# Nanobody substitutions against the bacterial ribonuclease P protein component

Target, the bacterial ribonuclease P protein component: MGQNTEPATFPRDLRLTQAEQYQRVFAGSSRFGNRYITFLAKENQLEHPRLGMAIAKKSVKRAVDRNRIKRLVRESFRTNSTTLPSVDLVVMCRPLILELDNASVLQQIEQQWHYIRKKMGKAPHSEAS

Starting nanobody, numbered sequentially along the chain: QVQLVETGGGLVQPGGSLRLSCTASGFTDFESTDNWVRQAPGKGLEWLSSIISRGGNILYADSVKGRFTISRDNAKNTLYLQMNSLQPDDTAVYFCAKLVYDSSGEITMYWGQGTQVTVSS

This is the structural model for those sequences.
């Protein structure tokens, strides 16, 4: 049982932590994104989404920049996780994202949540009947 | 310096077989997921297969399942793709890709240079 502090944490249950989890998403997923950021999303059989990050050192060379992008992604995911569909997500980004300020980065991320909800947020299990 | 080198590509007739190799050097004891990916002329990248470096959990794309077999030799740090029943649609540049996990569970992706496979009469 993870932390029950509902808005302030990024519990382990909401993270991709194992190679097999990442492997499954890369093997077949829906792709969302633009020239700044890419989300791979694959339905899971949990009652919540999970987030993993694959921000390459060759794409974002400075650690301070990688940490900034990671923090913004985690912040946005934390506040949206209760309304996102039950998907495993892997986030990647391109060097061009470094040209955006924090508000603009968050706006790009929020746009992807919208598209993910629209495409994958319909309740396919409720339509199984 | 880290390096991935693919070998074993070539020209083969329909129905034929090839075995691709990908030798990794400069990588140390990090956990990784090893992948084969191809790019047909004028097409995007297509993921084909993956295997976790510590063993187990092999996955295939539907397009190659039953025809291709991924394997590795940990002692030689070499990834293999046995390709059987090759068809003209399998013509592509084949890449190996290694996803290396850091201590925080985040990934760095490395690519080889690719090897050409051509299936033609």
């Amino acid at each position: 049982m993870g932390q029950n502090t509902e808005p302030a944490t990024f519990p382990r249950d909401l993270r991709l932590t194992q190679a097999e989890q990442y492997q499954r998403v890369f093997a077949g997923s829906s792709r969302f994104g633009n020239r700044y950021i890419t989300f791979l999303a694959k339905e899971n059989q949990l009652e919540h989404p999970r987030l993993g990050m694959a921000i390459a050192k060759k794409s974002v060379k400075r650690a301070v920049d990688r940490n900034r992008i990671k923090r913004l992604v985690r912040e946005s995911f934390r506040t949206n996780s209760t309304t996102l569909p039950s998907v495993d997500l892997v986030v990647m980004c391109r060097p061009l994202i470094l040209e955006l300020d924090n508000a603009s980065v968050l706006q790009q991320i929020e746009q992807q949540w919208h598209y993910i909800r629209k495409k994958m947020g319909k309740a396919p299990h409720s339509e199984a009947s | 310096q880290v390096q991935l080198v693919e070998t074993g590509g070539g020209l083969v007739q329909p129905g034929g077989s090839l075995r691709l190799s990908c030798t990794a050097s400069g990588f140390t004891d990090f956990e990784s997921t090893d992948n084969w990916v191809r790019q047909a002329p004028g097409k995007g990248l297509e993921w084909l297969s993956s295997i976790i470096s510590r063993g187990g959990n092999i996955l295939y794309a539907d397009s190659v399942k039953g025809r291709f077999t991924i394997s590795r030799d940990n002692a030689k740090n070499t990834l293999y793709l046995q390709m059987n029943s090759l068809q003209p649609d399998d013509t592509a540049v084949y890449f190996c890709a290694k996803l290396v996990y850091d201590s925080s569970g985040e990934i760095t992706m490395y690519w080889g240079q690719g090897t050409q496979v051509t299936v033609s009469s």

Every structure and binding outcome here is a computed prediction, and none has been checked by experiment.

1. Q: Binder N57, in CDR2, hydrogen-bonds to target Q23 through both backbone and side chain. What does N57G do?

A: Predicted affinity decreases, so the starting design remains the baseline. No reliable bound arrangement emerges, but glycine may leave the loop too flexible to hold its backbone against Q23.

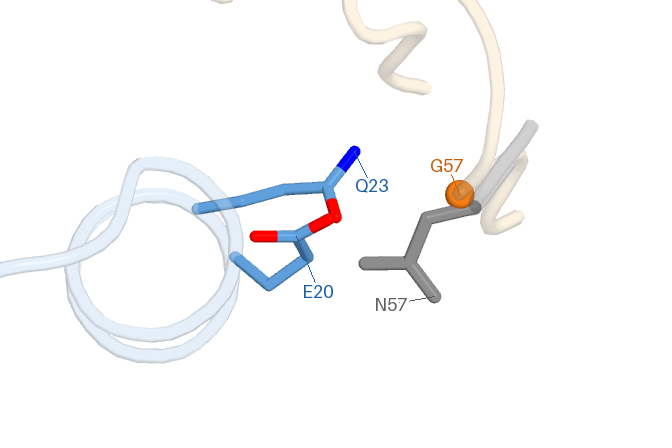
N57G near target E20 and Q23, with the old side chain in gray, the new residue in orange and target residues in blue. Only one of the repeated predictions is pictured each time, with dashes for its possible hydrogen bonds; the text goes by what most predictions agree on, which may be fewer bonds.

2. Q: Binder S50, also in CDR2, rests against target Q23 and hydrogen-bonds to it. How does S50T fare?

A: It is a poorer predicted binder, and S50 stays. The model cannot place this variant with confidence. Since threonine keeps the hydroxyl, its added methyl may be crowding a tight spot.

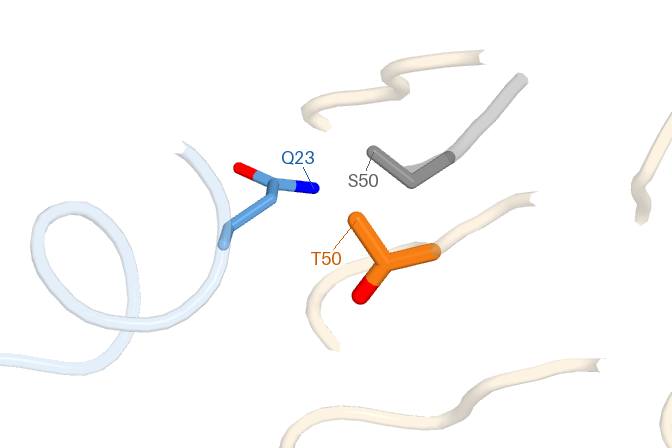
S50T beside target Q23.

3. Q: In CDR3, binder T108 only grazes K57 in a target loop. What follows from T108Q?

A: Predicted affinity is essentially unchanged, and the baseline keeps T108. Glutamine also just brushes K57, so its extra reach apparently finds nothing useful.

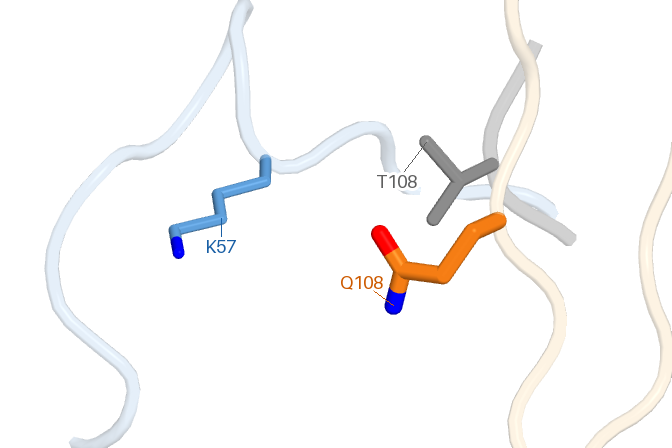
T108Q beside target K57.

4. Q: Return to binder N57 and its hydrogen bonds with target Q23. What happens with N57Y?

A: The substitution decreases predicted affinity and is set aside. Its contacts are uncertain, though a bulky ring may be hard to fit while the loop's backbone stays close to Q23.

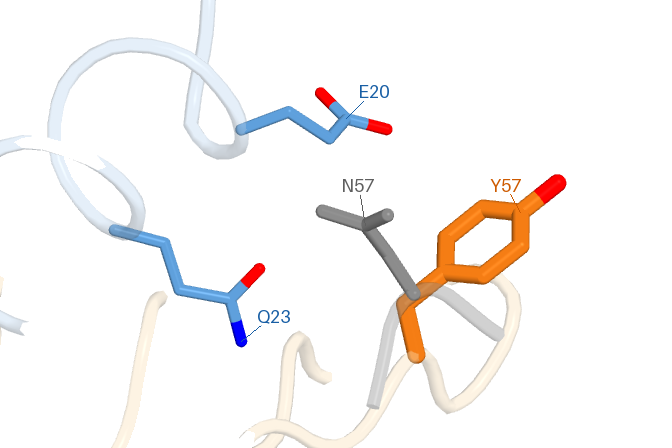
N57Y near target E20 and Q23.

5. Q: Binder I52, in CDR2, lies against A19, E20 and Q23 on a target helix. What is the effect of I52S?

A: Predicted affinity decreases sharply, and I52 stays. The complex no longer has a dependable modelled structure. Small, polar serine probably cannot cover the helix surface that isoleucine buries.

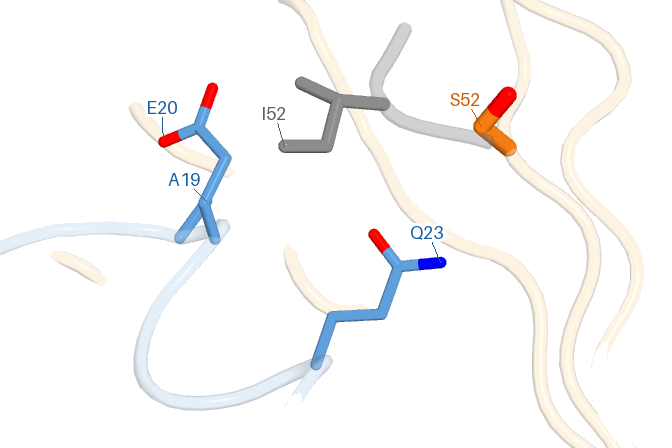
I52S facing target A19, E20 and Q23.

6. Q: In CDR1, binder T33 leans on target Q23. How does T33Y compare?

A: This variant is a poorer predicted binder, leaving the baseline as it is. Its placement on the target is unclear, but tyrosine is plausibly too large for the space beside the helix.

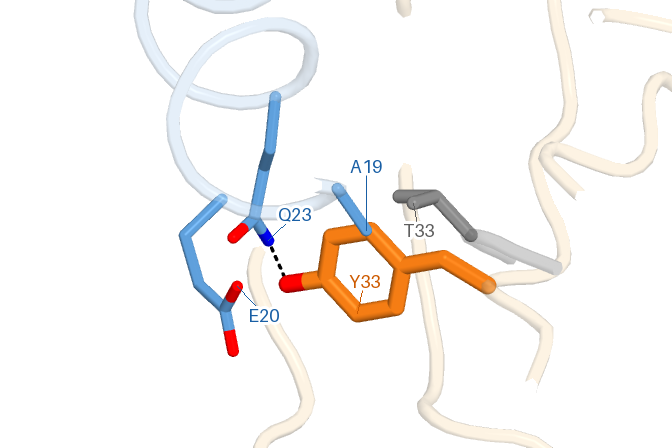
T33Y near target A19, E20 and Q23.

7. Q: Binder S50 touches and hydrogen-bonds to target Q23 with a short side chain. What does S50Q bring?

A: A large decrease in predicted affinity follows, so serine is retained. There are no trustworthy contacts to inspect. Both glutamine and threonine can form hydrogen bonds, which suggests that size is the constraint here.

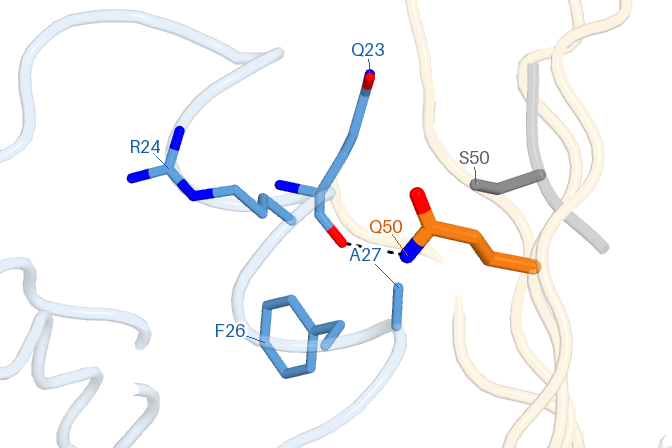
S50Q with target Q23, R24, F26 and A27.

8. Q: Binder N57 offers target Q23 both its backbone and its side-chain amide. What results from N57T?

A: Predicted affinity holds about level, and N57 stays in the baseline. Threonine preserves the backbone hydrogen bond and gives up the side-chain one. Alongside glycine and tyrosine, this suggests that a well-placed backbone matters more than the amide.

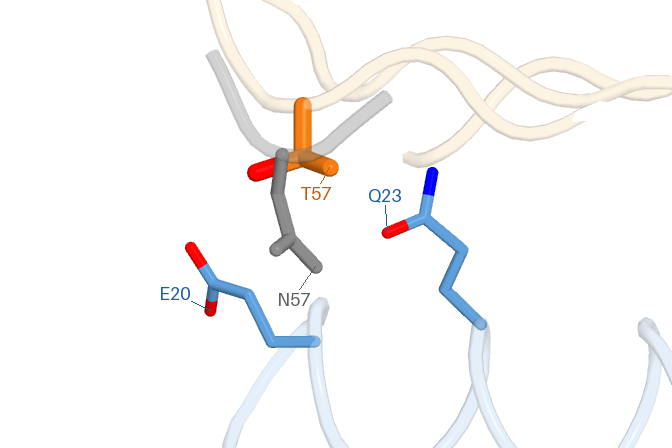
N57T near target E20 and Q23.

9. Q: Binder Y101, in CDR3, sets its ring against target A19 and Y22. What does Y101F, which removes the hydroxyl, do?

A: Predicted affinity increases, and this variant becomes the baseline. F101 keeps those contacts and adds target Q18, while binder L99 now meets target Y22. Without a hydroxyl to keep solvated, the ring can probably settle more snugly.

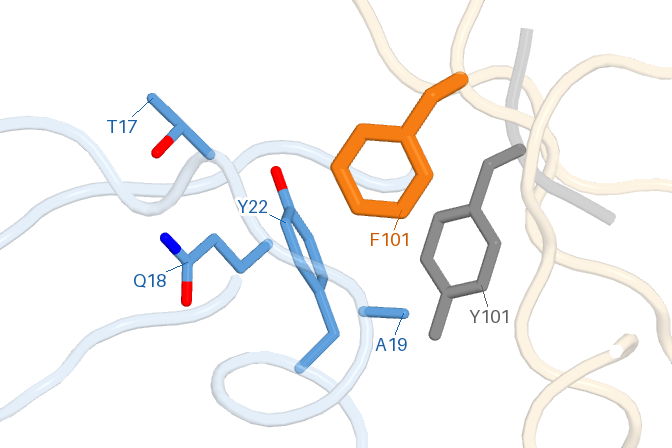
Y101F among target T17, Q18, A19 and Y22.

10. Q: Binder L59, in CDR2, sits against target Q23. How does L59R perform?

A: It is a poorer predicted binder than the baseline, so L59 remains. Arginine still contacts Q23 and reaches target R24, and binder E31 no longer lies close to the similarly charged target E20. Bringing two positive side chains together may cost more than that relief provides.

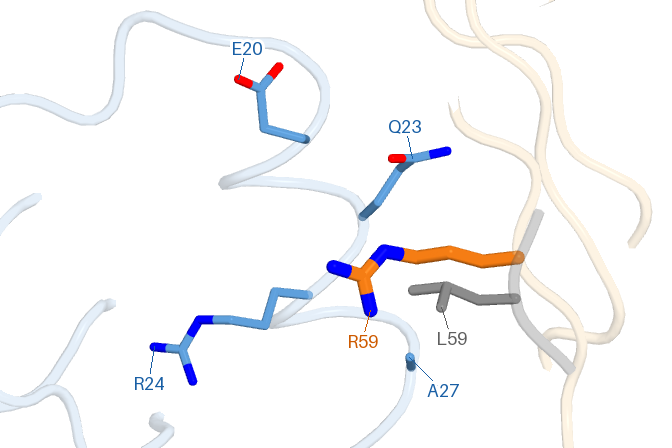
L59R with target E20, Q23, R24 and A27.

11. Q: Binder F101 covers target Q18, A19 and Y22. What comes of exchanging one ring for another in F101H?

A: Predicted affinity decreases, and phenylalanine is kept. Histidine only skims target T17, Q18 and A19, losing Y22. This patch seems to prefer a fully nonpolar ring to either histidine or tyrosine.

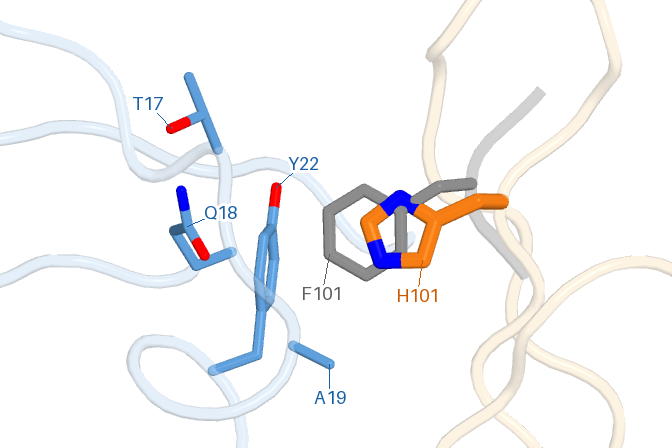
F101H among target T17, Q18, A19 and Y22.

12. Q: Consider binder L59 again, in contact with target Q23. Where does L59V leave the design?

A: It is a comparable predicted binder, and the baseline keeps leucine. Valine still touches Q23. Binder T33 gains contact with target A19 and binder E31 is no longer near target E20, but binder S50 loses its packing against Q23. These small shifts may cancel out.

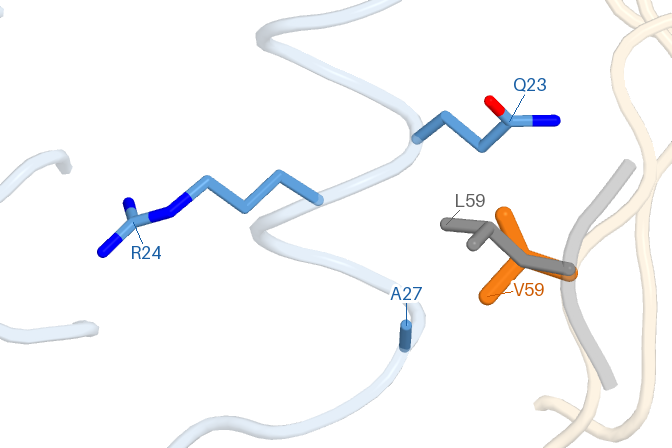
L59V near target Q23, R24 and A27.

13. Q: Binder I52 spans target A19, E20 and Q23. What about I52N, which brings a polar side chain of similar length?

A: The result is a far poorer predicted binder, and it is dropped. No convincing binding geometry is found. With serine faring similarly, nonpolar bulk is probably what this position supplies.

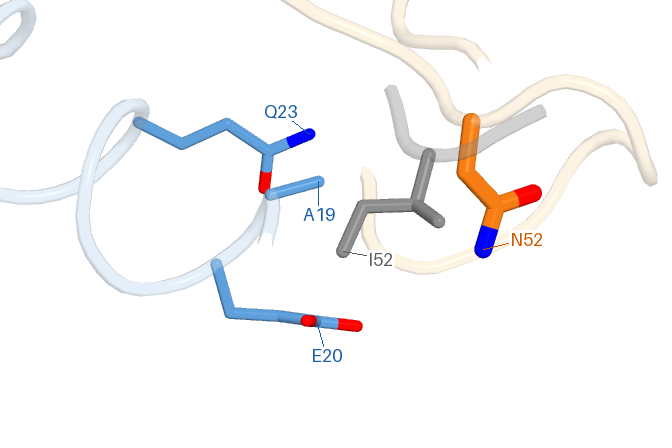
I52N facing target A19, E20 and Q23.

14. Q: Binder Y110, in CDR3, rests on target K57. What is the consequence of Y110N?

A: This is a better predicted binder, and N110 joins F101 in the baseline. Asparagine hardly reaches K57, but binder L99 gains contact with target A54, and binder M109 forms a backbone-to-backbone hydrogen bond with target I55. Binder E106 trades a salt bridge with target R74 for one with R66. Removing the ring may let CDR3 reseat against the target loop.

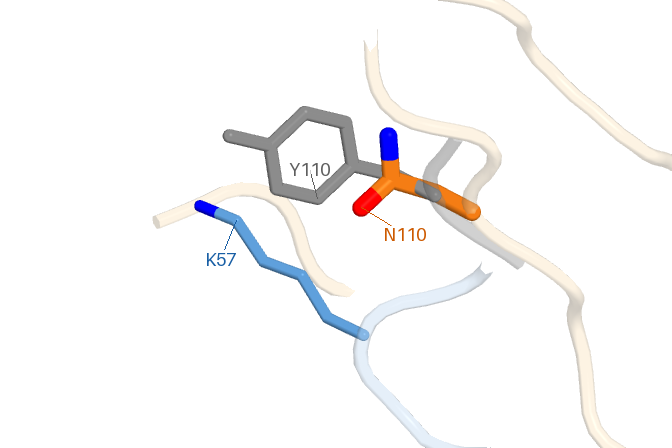
Y110N beside target K57.

15. Q: In this baseline, binder T33 touches target Q23 and hydrogen-bonds to the backbone of target A19. What happens when T33V replaces its hydroxyl with a methyl?

A: Predicted affinity increases, and V33 is carried forward. Valine cannot make that hydrogen bond, but nestles against both A19 and Q23. A nonpolar side chain of nearly the same shape probably suits the alanine's methyl and costs less to bury.

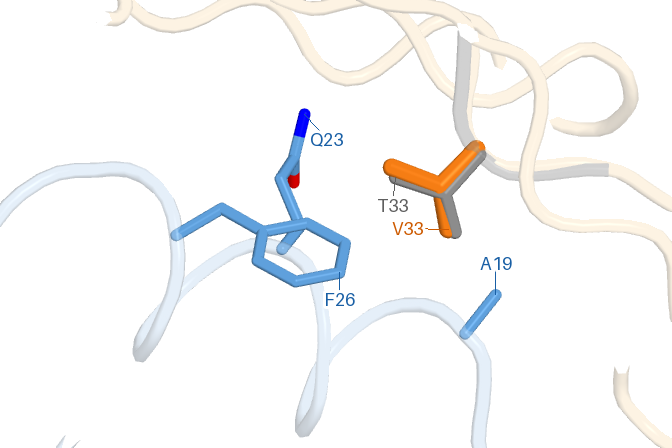
T33V with target A19, Q23 and F26.

16. Q: Binder V33 lies against target A19 and Q23. How does V33Q turn out?

A: It gives a poorer predicted binder, so valine stays. Glutamine contacts target Y22 and Q23 and hydrogen-bonds to the Q23 backbone, but leaves A19. The new bond apparently does not repay the loss of a compact, nonpolar fit.

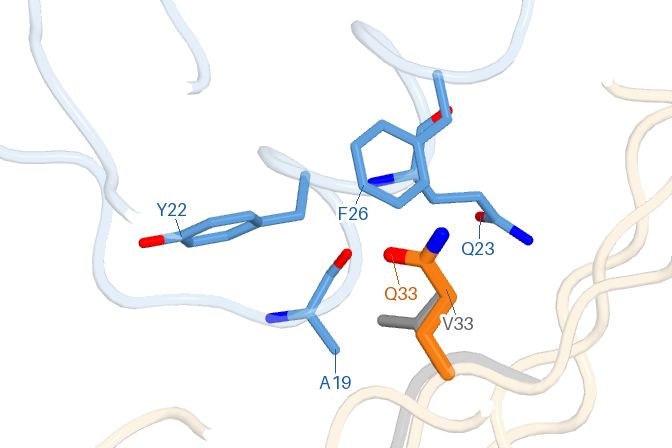
V33Q with target A19, Y22, Q23 and F26.

The best design in the series is T33V+Y101F+Y110N, a far better predicted binder than the start, with a confidently modelled interface.

Its sequence: QVQLVETGGGLVQPGGSLRLSCTASGFTDFESVDNWVRQAPGKGLEWLSSIISRGGNILYADSVKGRFTISRDNAKNTLYLQMNSLQPDDTAVYFCAKLVFDSSGEITMNWGQGTQVTVSS

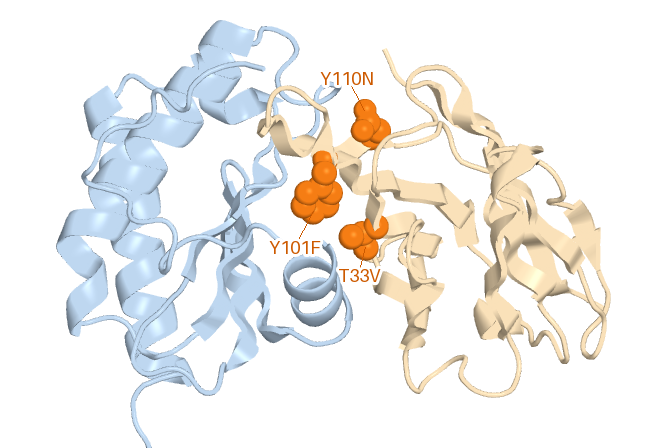
The whole final complex, with the target in pale blue, the binder in pale orange and the side chains of T33V+Y101F+Y110N as orange spheres.

What does this target want from a binder? The predictions favor a close fit around the target helix bearing A19, Y22, Q23 and F26. Target Q23 takes hydrogen bonds from binder S50 and N57, while binder V33, I52 and L59 surround it. Position 50 does best with small serine, 52 with nonpolar bulk and 33 with compact valine. Threonine is tolerated at 57, as is valine at 59.

In CDR3, the predictions favor a nonpolar ring at 101, against target Q18, A19 and Y22, and asparagine over tyrosine at 110. The final model also places binder W47, L99 and M109 around target F26, and pairs binder E106 with target R66 and K70, although no trial tests these binder positions directly.

The substitutions to avoid, judging by predicted affinity, are above all small polar residues at binder position 52 and larger ones than serine at 50. Long or bulky side chains at 33, glycine or tyrosine at 57, histidine at 101 and a positive charge at 59, next to target R24, are also disfavored.